# Lecture notes: a nanobody on a winged helix-turn-helix protein

The target is a winged helix-turn-helix domain-containing protein from Bacteroidota.

Target sequence: MREFIARVRVIFRRNEEKARYSSPQSAQIIIAGLEIDVDKRKVMLRGERIELSPREFELIVLLASNPCRSYSRKQLLSLVWGYDFEGYEHTVNTRINRLRGKIETDVSSPTFILTTWGIGYRFNEEL

Starting nanobody, the first reference, numbered sequentially along the chain: EVQLVESGGGLVQAGGSLRLSCVASGIILGYNVTAWYRQPPGNERDWVATIFFQRKQYADSVKGRFTVSRDNAKNTLYLQMNSLEPEDTATYYCWDENRKIWGQGTLVTVSS

Predicted structure:
């Protein structure tokens, strides 16, 4: 089976730019005008700073890091909020809606965060 | 090439402690969902613990006894196991959700 690399990009400086090499723990996720600096918890969209809550930030990092994967609401609740939020799956919907309101040009036709009908949510792998 | 290599397993008496390590190469663990699983002899692989950013989650059977942690400078995932019981005997595996890869496992045997 051929494994296709996830659309998540972790950007490190090349060897030829070694003097500007950041920490090995540093990562930027850059997709279609969305830029996420995980170490600085900084999100830029088409050049403008976007302010996310802690949960929104962790949510976008999780999704954008794994664009080929759909996450159920239970998985997102567990990974982003912690295991103790049983029965609170609607909290995920509310937070996705808030996140879409901040990053989608048209919340009724999202392009970054897609619904996988019957399953949950995913980051768009076709950007 | 991307690899996860576990170490630190061995034989320990009940009530004892072990610290497992999982060293990653070819990937950066710092932002990934990473986890420990264990496979008792003759059984399926069971979830043990997960870490994502500062958030740690544990299986009920290990809460209060096991601690997952990550050292991003060393690109290493840890599992501190205290108050070990014979039922903790298993091969322990490191898992990286982002790359969907397993380590080779490290055997922990807890004798009574």
């Amino acid at each position: 089976m051929r494994e296709f690399i996830a659309r998540v990009r972790v950007i490190f400086r090349r060897n030829e730019e070694k003097a500007r090499y950041s920490s090995p723990q540093s990562a930027q996720i850059i997709i279609a005008g969305l830029e996420i600096d995980v170490d600085k918890r900084k999100v830029m969209l088409r050049g403008e700073r976007i302010e996310l809550s802690p949960r929104e930030f962790e949510l976008i990092v999780l999704l954008a890091s794994n664009p080929c994967r759909s996450y159920s609401r239970k998985q997102l609740l567990s990974l982003v909020w912690g295991y103790d939020f049983e029965g609170y799956e609607h909290t995920v919907n509310t937070r996705i809606n808030r996140l879409r309101g901040k990053i989608e040009t048209d919340v009724s036709s999202p392009t970054f965060i897609l619904t996988t009908w019957g399953i949950g949510y995913r980051f768009n792998e076709e950007l | 090439e991307v690899q996860l290599v576990e170490s630190g397993g061995g034989l320990v008496q009940a009530g004892g402690s072990l610290r497992l390590s999982c060293v990653a190469s070819g990937i950066i663990l710092g932002y990934n969902v990473t986890a420990w699983y264990r496979q008792p002899p003759g059984n399926e692989r069971d979830w043990v613990a997960t870490i994502f950013f500062q958030r740690k989650q544990y299986a009920d059977s290990v809460k209060g006894r096991f601690t997952v942690s990550r050292d991003n400078a060393k690109n290493t995932l840890y599992l501190q196991m205290n108050s070990l019981e014979p039922e903790d005997t298993a091969t322990y595996y490191c898992w990286d959700e982002n790359r969907k890869i397993w380590g080779q496992g490290t055997l922990v045997t807890v004798s009574s």

The structures and the binding outcomes below all come from a computer model's judgement of the interface; none was measured.

## CDR2 beside E58, L79 and V80

Q: Does R55→N, in the binder's CDR2, render the binder less effective at binding the target?

A: No, more effective, by prediction. The binder's R55 pairs with target E58 and hydrogen-bonds to the backbone of L79 and V80, but it also sits close to the target's own R55, a like charge. N55 keeps hydrogen bonds to E58 and to both backbone positions without carrying a charge. Relief from that repulsion probably helps, although the pose also shifts. N55 joins the reference.

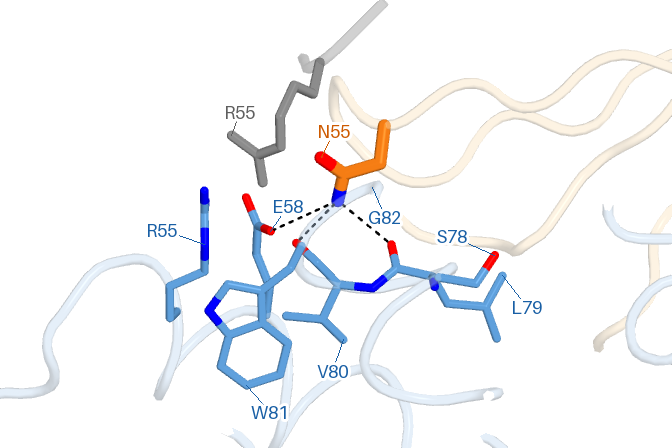
Close-up of R55→N, with the old side chain gray, the new one orange and target residues, including E58, L79 and V80, blue. The close-ups each come from a single predicted structure, whose polar contacts are dashed; the text goes by what most predictions agree on, which may be fewer bonds.

Q: Rate F52→I, also in CDR2, as a modification to the binder's binding.

A: Harmful, most likely, and by a large margin. In the reference, F52 lies against target E58 and L62. The model finds no placement for I52 that it trusts, so its new contacts can't be described. What can be said is that isoleucine is smaller than phenylalanine and has no aromatic ring, so it may fill this site less well. F52 stays.

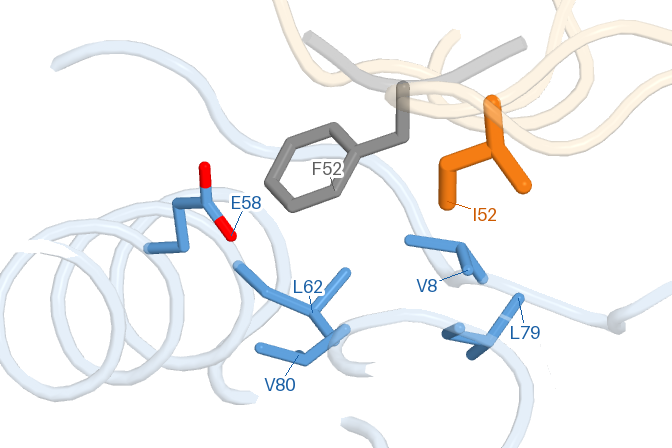
Close-up of F52→I, with target residues E58, L62, L79 and V80.

Q: What is the expected affinity change for the F53→E + E97→Y variant, which alters CDR2 and CDR3 together?

A: A large decrease. F53 rests on target V38, F57, E58 and V61, while E97 forms a salt bridge with target R69. The model offers no reliable pose for the new pair. Glutamate would bring negative charge towards E58, and tyrosine can't replace the salt bridge to R69; either could plausibly hurt. The two swaps come together, so the blame can't be divided. The reference is unchanged.

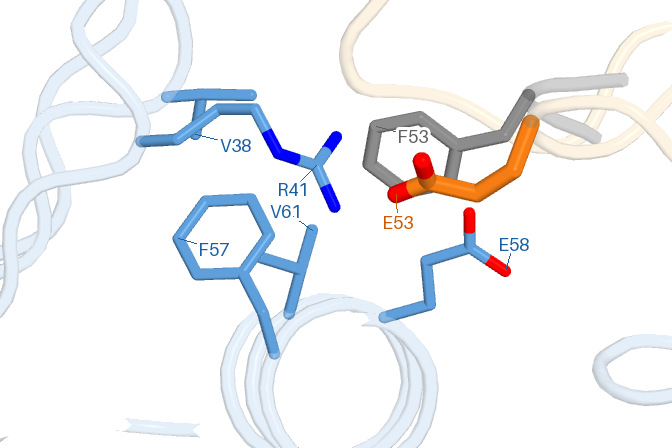
Close-up of F53→E, the variant laid onto the earlier design's pose, with target residues V38, F57, E58 and V61.

## CDR1 and CDR2 side by side

Q: Can you please tell me, is the G30→R + F53→L variant, with one swap in CDR1 and one in CDR2, better, worse, or the same as the reference for binding the target?

A: Better, the model predicts. G30 makes no lasting contact with the target. R30 forms a salt bridge with target D39, lies against A27 and hydrogen-bonds to the backbone of Q25. L53 keeps F53's contacts with E58 and V61 but gives up V38 and F57. The new charge pairing is a likely contributor, though the variant can't separate it from the leucine swap. Both swaps enter the reference.

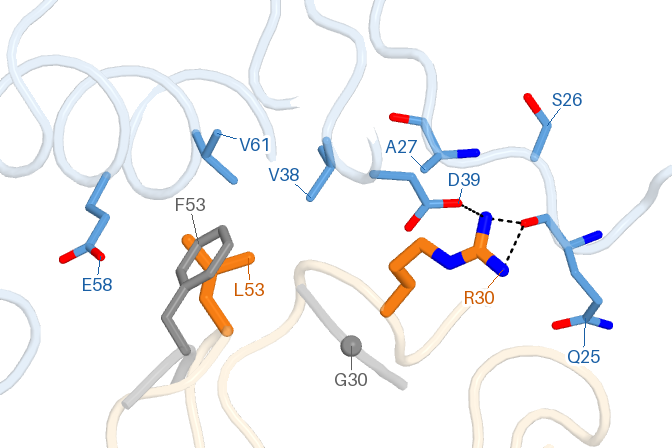
Close-up of G30→R and F53→L, with target residues Q25, A27, D39, E58 and V61.

Q: Does I28→V + L53→Y, again pairing CDR1 with CDR2, render the binder less effective at binding the target?

A: Yes, far less effective, by prediction. Residue 28 has no lasting target contact before or after. At 53, leucine touches target E58 and V61, whereas tyrosine keeps only E58. Elsewhere, Y31 loses I29 and S65, and R30 loses A27. Tyrosine is bulkier and more polar than leucine, which may disturb the fit, but the paired swap leaves that unproven. I28 and L53 remain.

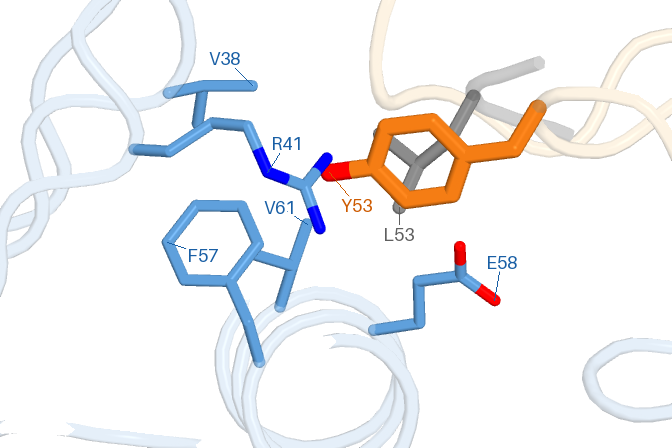
Close-up of L53→Y, with target residues V38, F57, E58 and V61.

Q: Rate F52→M + Q57→Y, two swaps within CDR2, as a modification to the binder's binding.

A: Harmful, most likely, and severely so. F52 lies against target E58, V61 and L62. Q57 hydrogen-bonds to S78, reaching both its side chain and its backbone. The model can't place either replacement with confidence. Methionine lacks the aromatic ring and tyrosine lacks glutamine's amide, so both sites may suffer, but their shares are unknown. The reference keeps F52 and Q57.

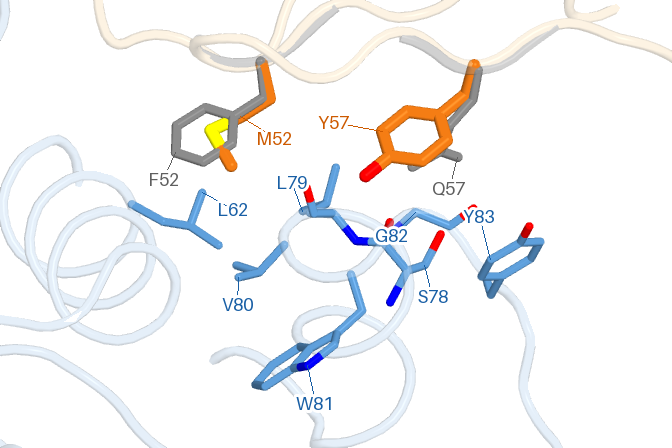
Close-up of F52→M and Q57→Y, the variant laid onto the earlier design's pose, with target residues L62, S78, L79 and G82.

## CDR3 near S65 and N66

Q: What is the expected affinity change for the N98→P + R99→H variant, both swaps in CDR3?

A: A decrease. N98 hydrogen-bonds to target S65, its backbone bonds to N66, and it also rests against N66. P98 keeps only that last contact. Residue 99 has no lasting target contact in either form. Proline has no polar side chain with which to replace asparagine's, a likely part of the loss, though the pose shifts as well. N98 and R99 stay.

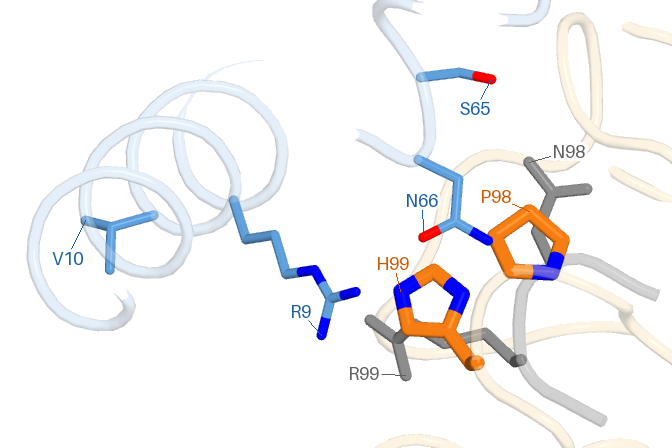
Close-up of N98→P and R99→H, with target residues S65 and N66.

## The CDR1–CDR2 centre

Q: Can you please tell me, is the V33→A variant, a single swap in CDR1, better, worse, or the same as the reference for binding the target?

A: Much worse, according to the model. Both valine and alanine touch target L79, so the contact list alone doesn't explain so large a drop. Alanine is smaller, and may fill the space beside L79 less completely. Several new hydrogen bonds appear elsewhere, including one from Y31 to the backbone of Q28, yet they don't rescue the prediction. V33 is retained.

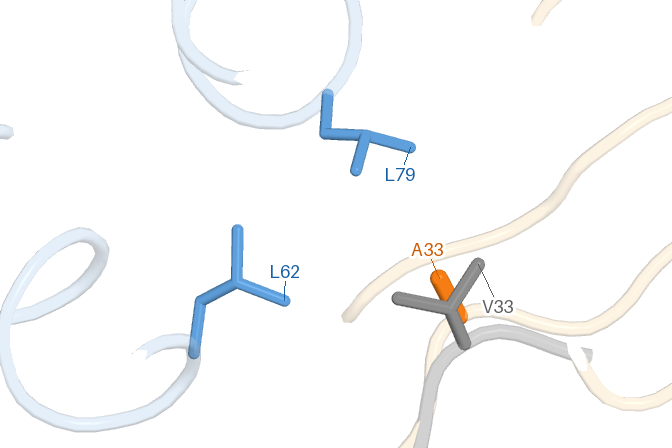
Close-up of V33→A, with target residues L62 and L79.

Q: Does N55→K, back in CDR2, render the binder less effective at binding the target?

A: Yes, far less effective, by prediction. N55 hydrogen-bonds to target E58 and to the backbone of L79 and V80. K55 gains a salt bridge with E58, but loses those backbone bonds and again places positive charge near the target's R55. The pairing with E58 apparently doesn't make up for this. R30 also loses its bond to the backbone of Q25. The reference keeps N55.

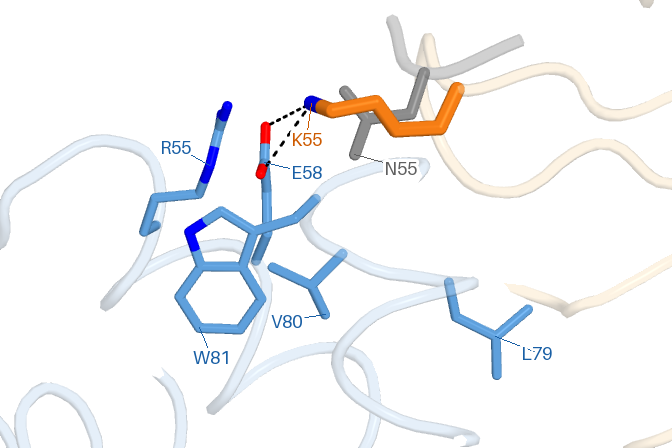
Close-up of N55→K, with target residues R55, E58, L79, V80 and W81.

Q: Rate Y31→I + R99→D, one swap in CDR1 and one in CDR3, as a modification to the binder's binding.

A: Neutral, most likely. Y31 touches target A27, I29, V38 and S65; I31 touches V10 and V38. Residue 99 lacks a lasting target contact either way. Isoleucine is still hydrophobic, which may help preserve the balance, and I28 gains A27 while R30 loses it. Any opposing effects of the two swaps remain hidden. With no predicted gain, neither is carried forward.

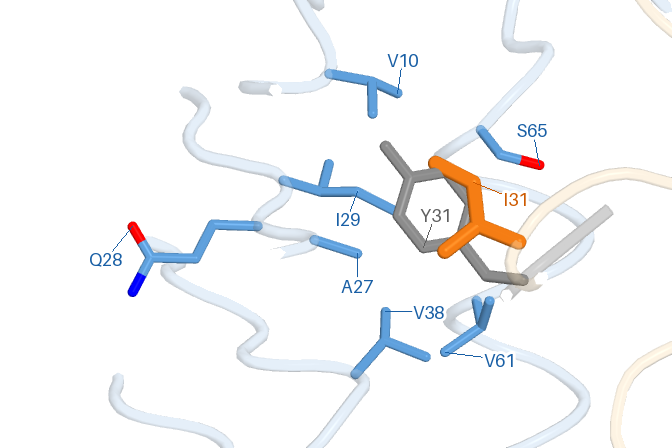
Close-up of Y31→I, with target residues V10, A27, I29, V38 and S65.

Q: What is the expected affinity change for the V33→S + L53→M variant, spanning CDR1 and CDR2?

A: A large decrease. V33 touches target L79, but S33 makes only slight contact with R69. L53 sits on E58 and V61; M53 instead meets L62, L79 and V80. The binder adopts a different pose, so these are not simple exchanges at fixed sites. Serine is smaller and more polar than valine, a plausible drawback beside L79, but methionine's share is unresolved. V33 and L53 remain.

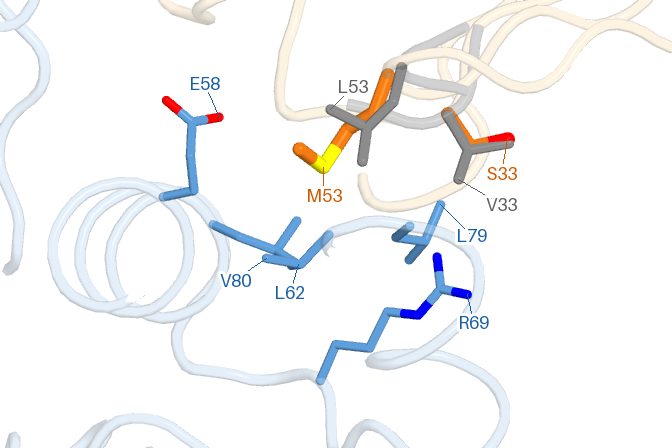
Close-up of V33→S and L53→M, the old binder laid onto the new pose, with target residues E58, L62, R69, L79 and V80.

Q: Can you please tell me, is the N55→L variant better, worse, or the same as the reference for binding the target?

A: Much worse, in the model's estimate. N55's hydrogen bonds to target E58 and the backbone of L79 and V80 disappear. L55 rests on E58 and V80 instead. Leucine's side chain can't form hydrogen bonds, which probably matters here. Bonds from Q57 to S78 and from N98 to S65 are also lost. N55 stays in the reference.

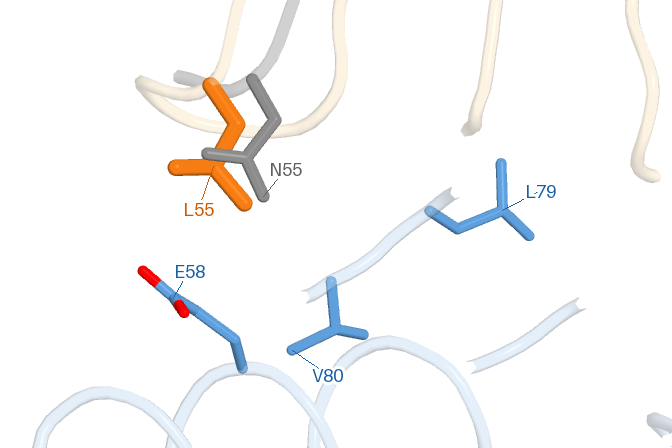
Close-up of N55→L, with target residues E58, L79 and V80.

## CDR1 beside A27, I29 and V38

Q: Does Y31→L + Q54→T, joining CDR1 to CDR2, render the binder less effective at binding the target?

A: No, more effective, by prediction. L31 keeps Y31's contacts with target A27, I29 and V38, and its backbone hydrogen-bonds to S65. Q54 has no lasting target contact; T54 just grazes E58. I28 also gains A27. A compact hydrophobic side chain appears to suit the site at 31, but the gain belongs to the pair. L31 and T54 both enter the reference.

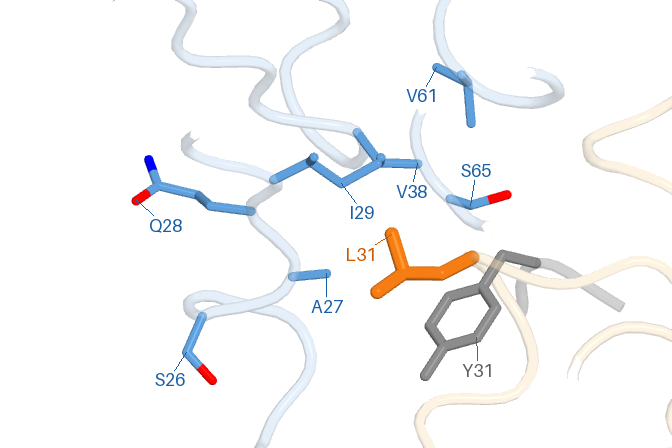
Close-up of Y31→L, with target residues A27, I29, V38 and S65.

Q: Rate R30→H + F52→A, across CDR1 and CDR2, as a modification to the binder's binding.

A: Harmful, most likely, with a large predicted loss. R30 forms a salt bridge with target D39 and also touches P24 and A27. F52 rests on E58, V61 and L62. Neither new residue receives a dependable placement. Alanine removes most of phenylalanine's bulk, a probable problem, while the histidine's separate effect can't be read. R30 and F52 are kept.

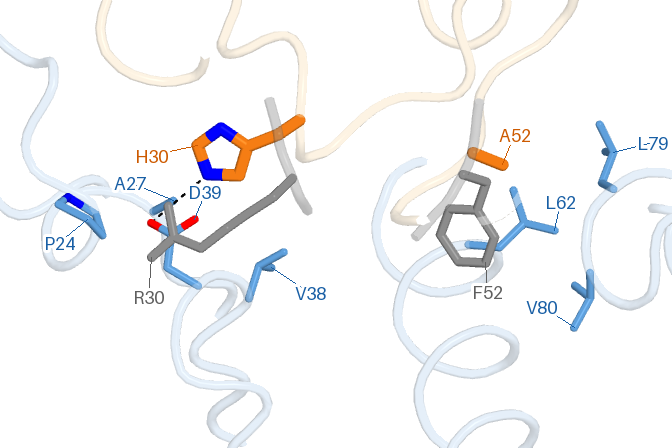
Close-up of R30→H and F52→A, with target residues P24, A27, D39 and L62.

## CDR2 once more, then CDR3

Q: What is the expected affinity change for the R30→E + N55→Y variant?

A: A large decrease. The reference has R30 paired with target D39, and N55 hydrogen-bonded to E58 and the backbone of L79 and V80. The replacements have no pose worth trusting. Glutamate would set negative charge against D39's, while tyrosine is much larger than asparagine. Either may hurt, and the combined result can't rank them. The reference doesn't change.

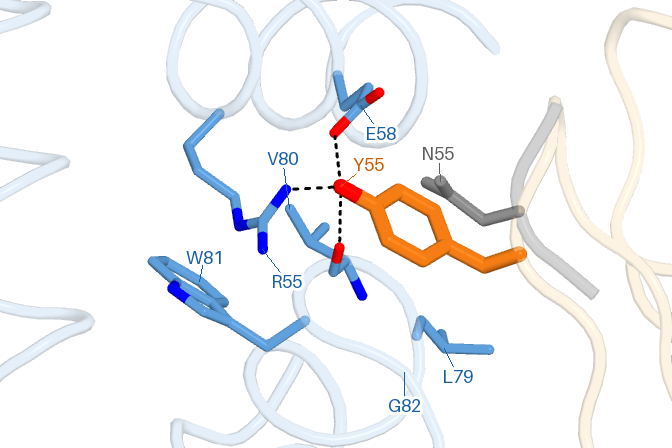
Close-up of N55→Y, with target residues R55, E58, L79 and V80.

Q: Can you please tell me, is the N55→L variant, now built on the reference with L31 and T54, better, worse, or the same as that reference for binding the target?

A: Much worse, the model again predicts. The hydrogen bonds from N55 to target E58 and the backbone of L79 and V80 vanish, leaving L55 against E58 and V80. Q57 also loses its packing on S78. The missing polar side chain is again the likeliest reason, now in a second background. N55 remains.

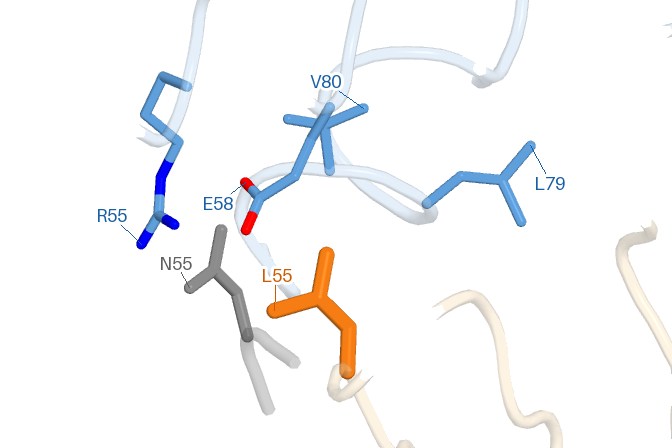
Close-up of N55→L in the updated reference, with target residues R55, E58, L79 and V80.

Q: Does N98→G + K100→R, both in CDR3, render the binder less effective at binding the target?

A: Yes, less effective, by prediction. N98 hydrogen-bonds to target S65; G98 has no side chain to do so and only skims N66. Residue 100 stays positively charged near target R69, so arginine doesn't remove that like-charge contact. Losing the asparagine bond is a reasonable suspect, but the pose shifts and the swaps are joined. N98 and K100 stay.

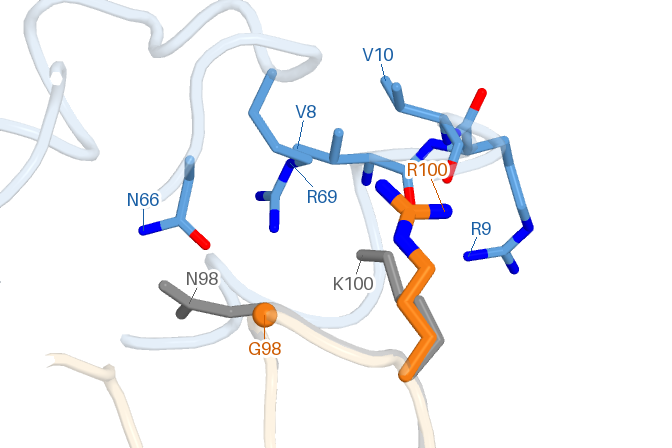
Close-up of N98→G and K100→R, the old binder laid onto the new pose, with target residues N66 and R69.

## What this target wants from a binder

The best design overall carries G30→R, Y31→L, F53→L, Q54→T and R55→N, and is predicted to bind far better than the starting nanobody.

Final sequence: EVQLVESGGGLVQAGGSLRLSCVASGIILRLNVTAWYRQPPGNERDWVATIFLTNKQYADSVKGRFTVSRDNAKNTLYLQMNSLEPEDTATYYCWDENRKIWGQGTLVTVSS

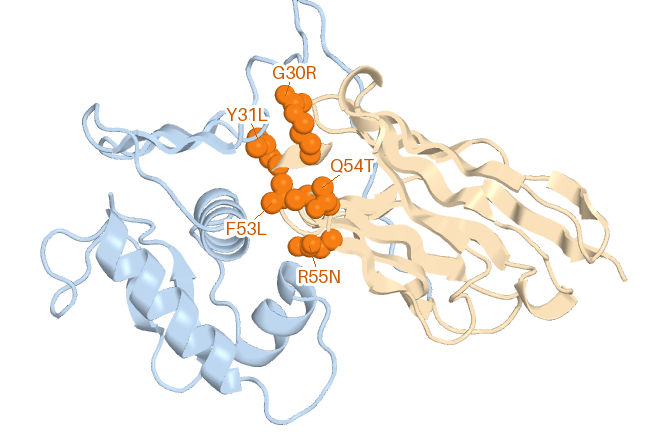
The whole final complex, target pale blue and binder pale orange, with side chains that differ from the start shown as orange spheres.

The predictions favor a hydrophobic centre with polar contacts around it. At 52, keep phenylalanine against target E58, V61 and L62: isoleucine alone fares far worse, as do the variants containing methionine or alanine. At 33, keep valine beside L79; alanine alone is far worse, and serine fails in company.

Position 55 wants a short, neutral, polar side chain. Asparagine reaches E58 and the backbone of L79 and V80. Avoid lysine's extra positive charge near target R55, and leucine's loss of hydrogen bonds. Tyrosine also looks unpromising, though it was tried only alongside another swap.

Leucine is favored at 53 and 31, but both gains came in pairs. At 30, arginine suits D39, again with shared credit; histidine and glutamate appear only in losing pairs. Keeping Q57 near S78, E97 opposite R69 and N98 near S65 is sensible, but more tentative, since every variant that changes them changes something else too.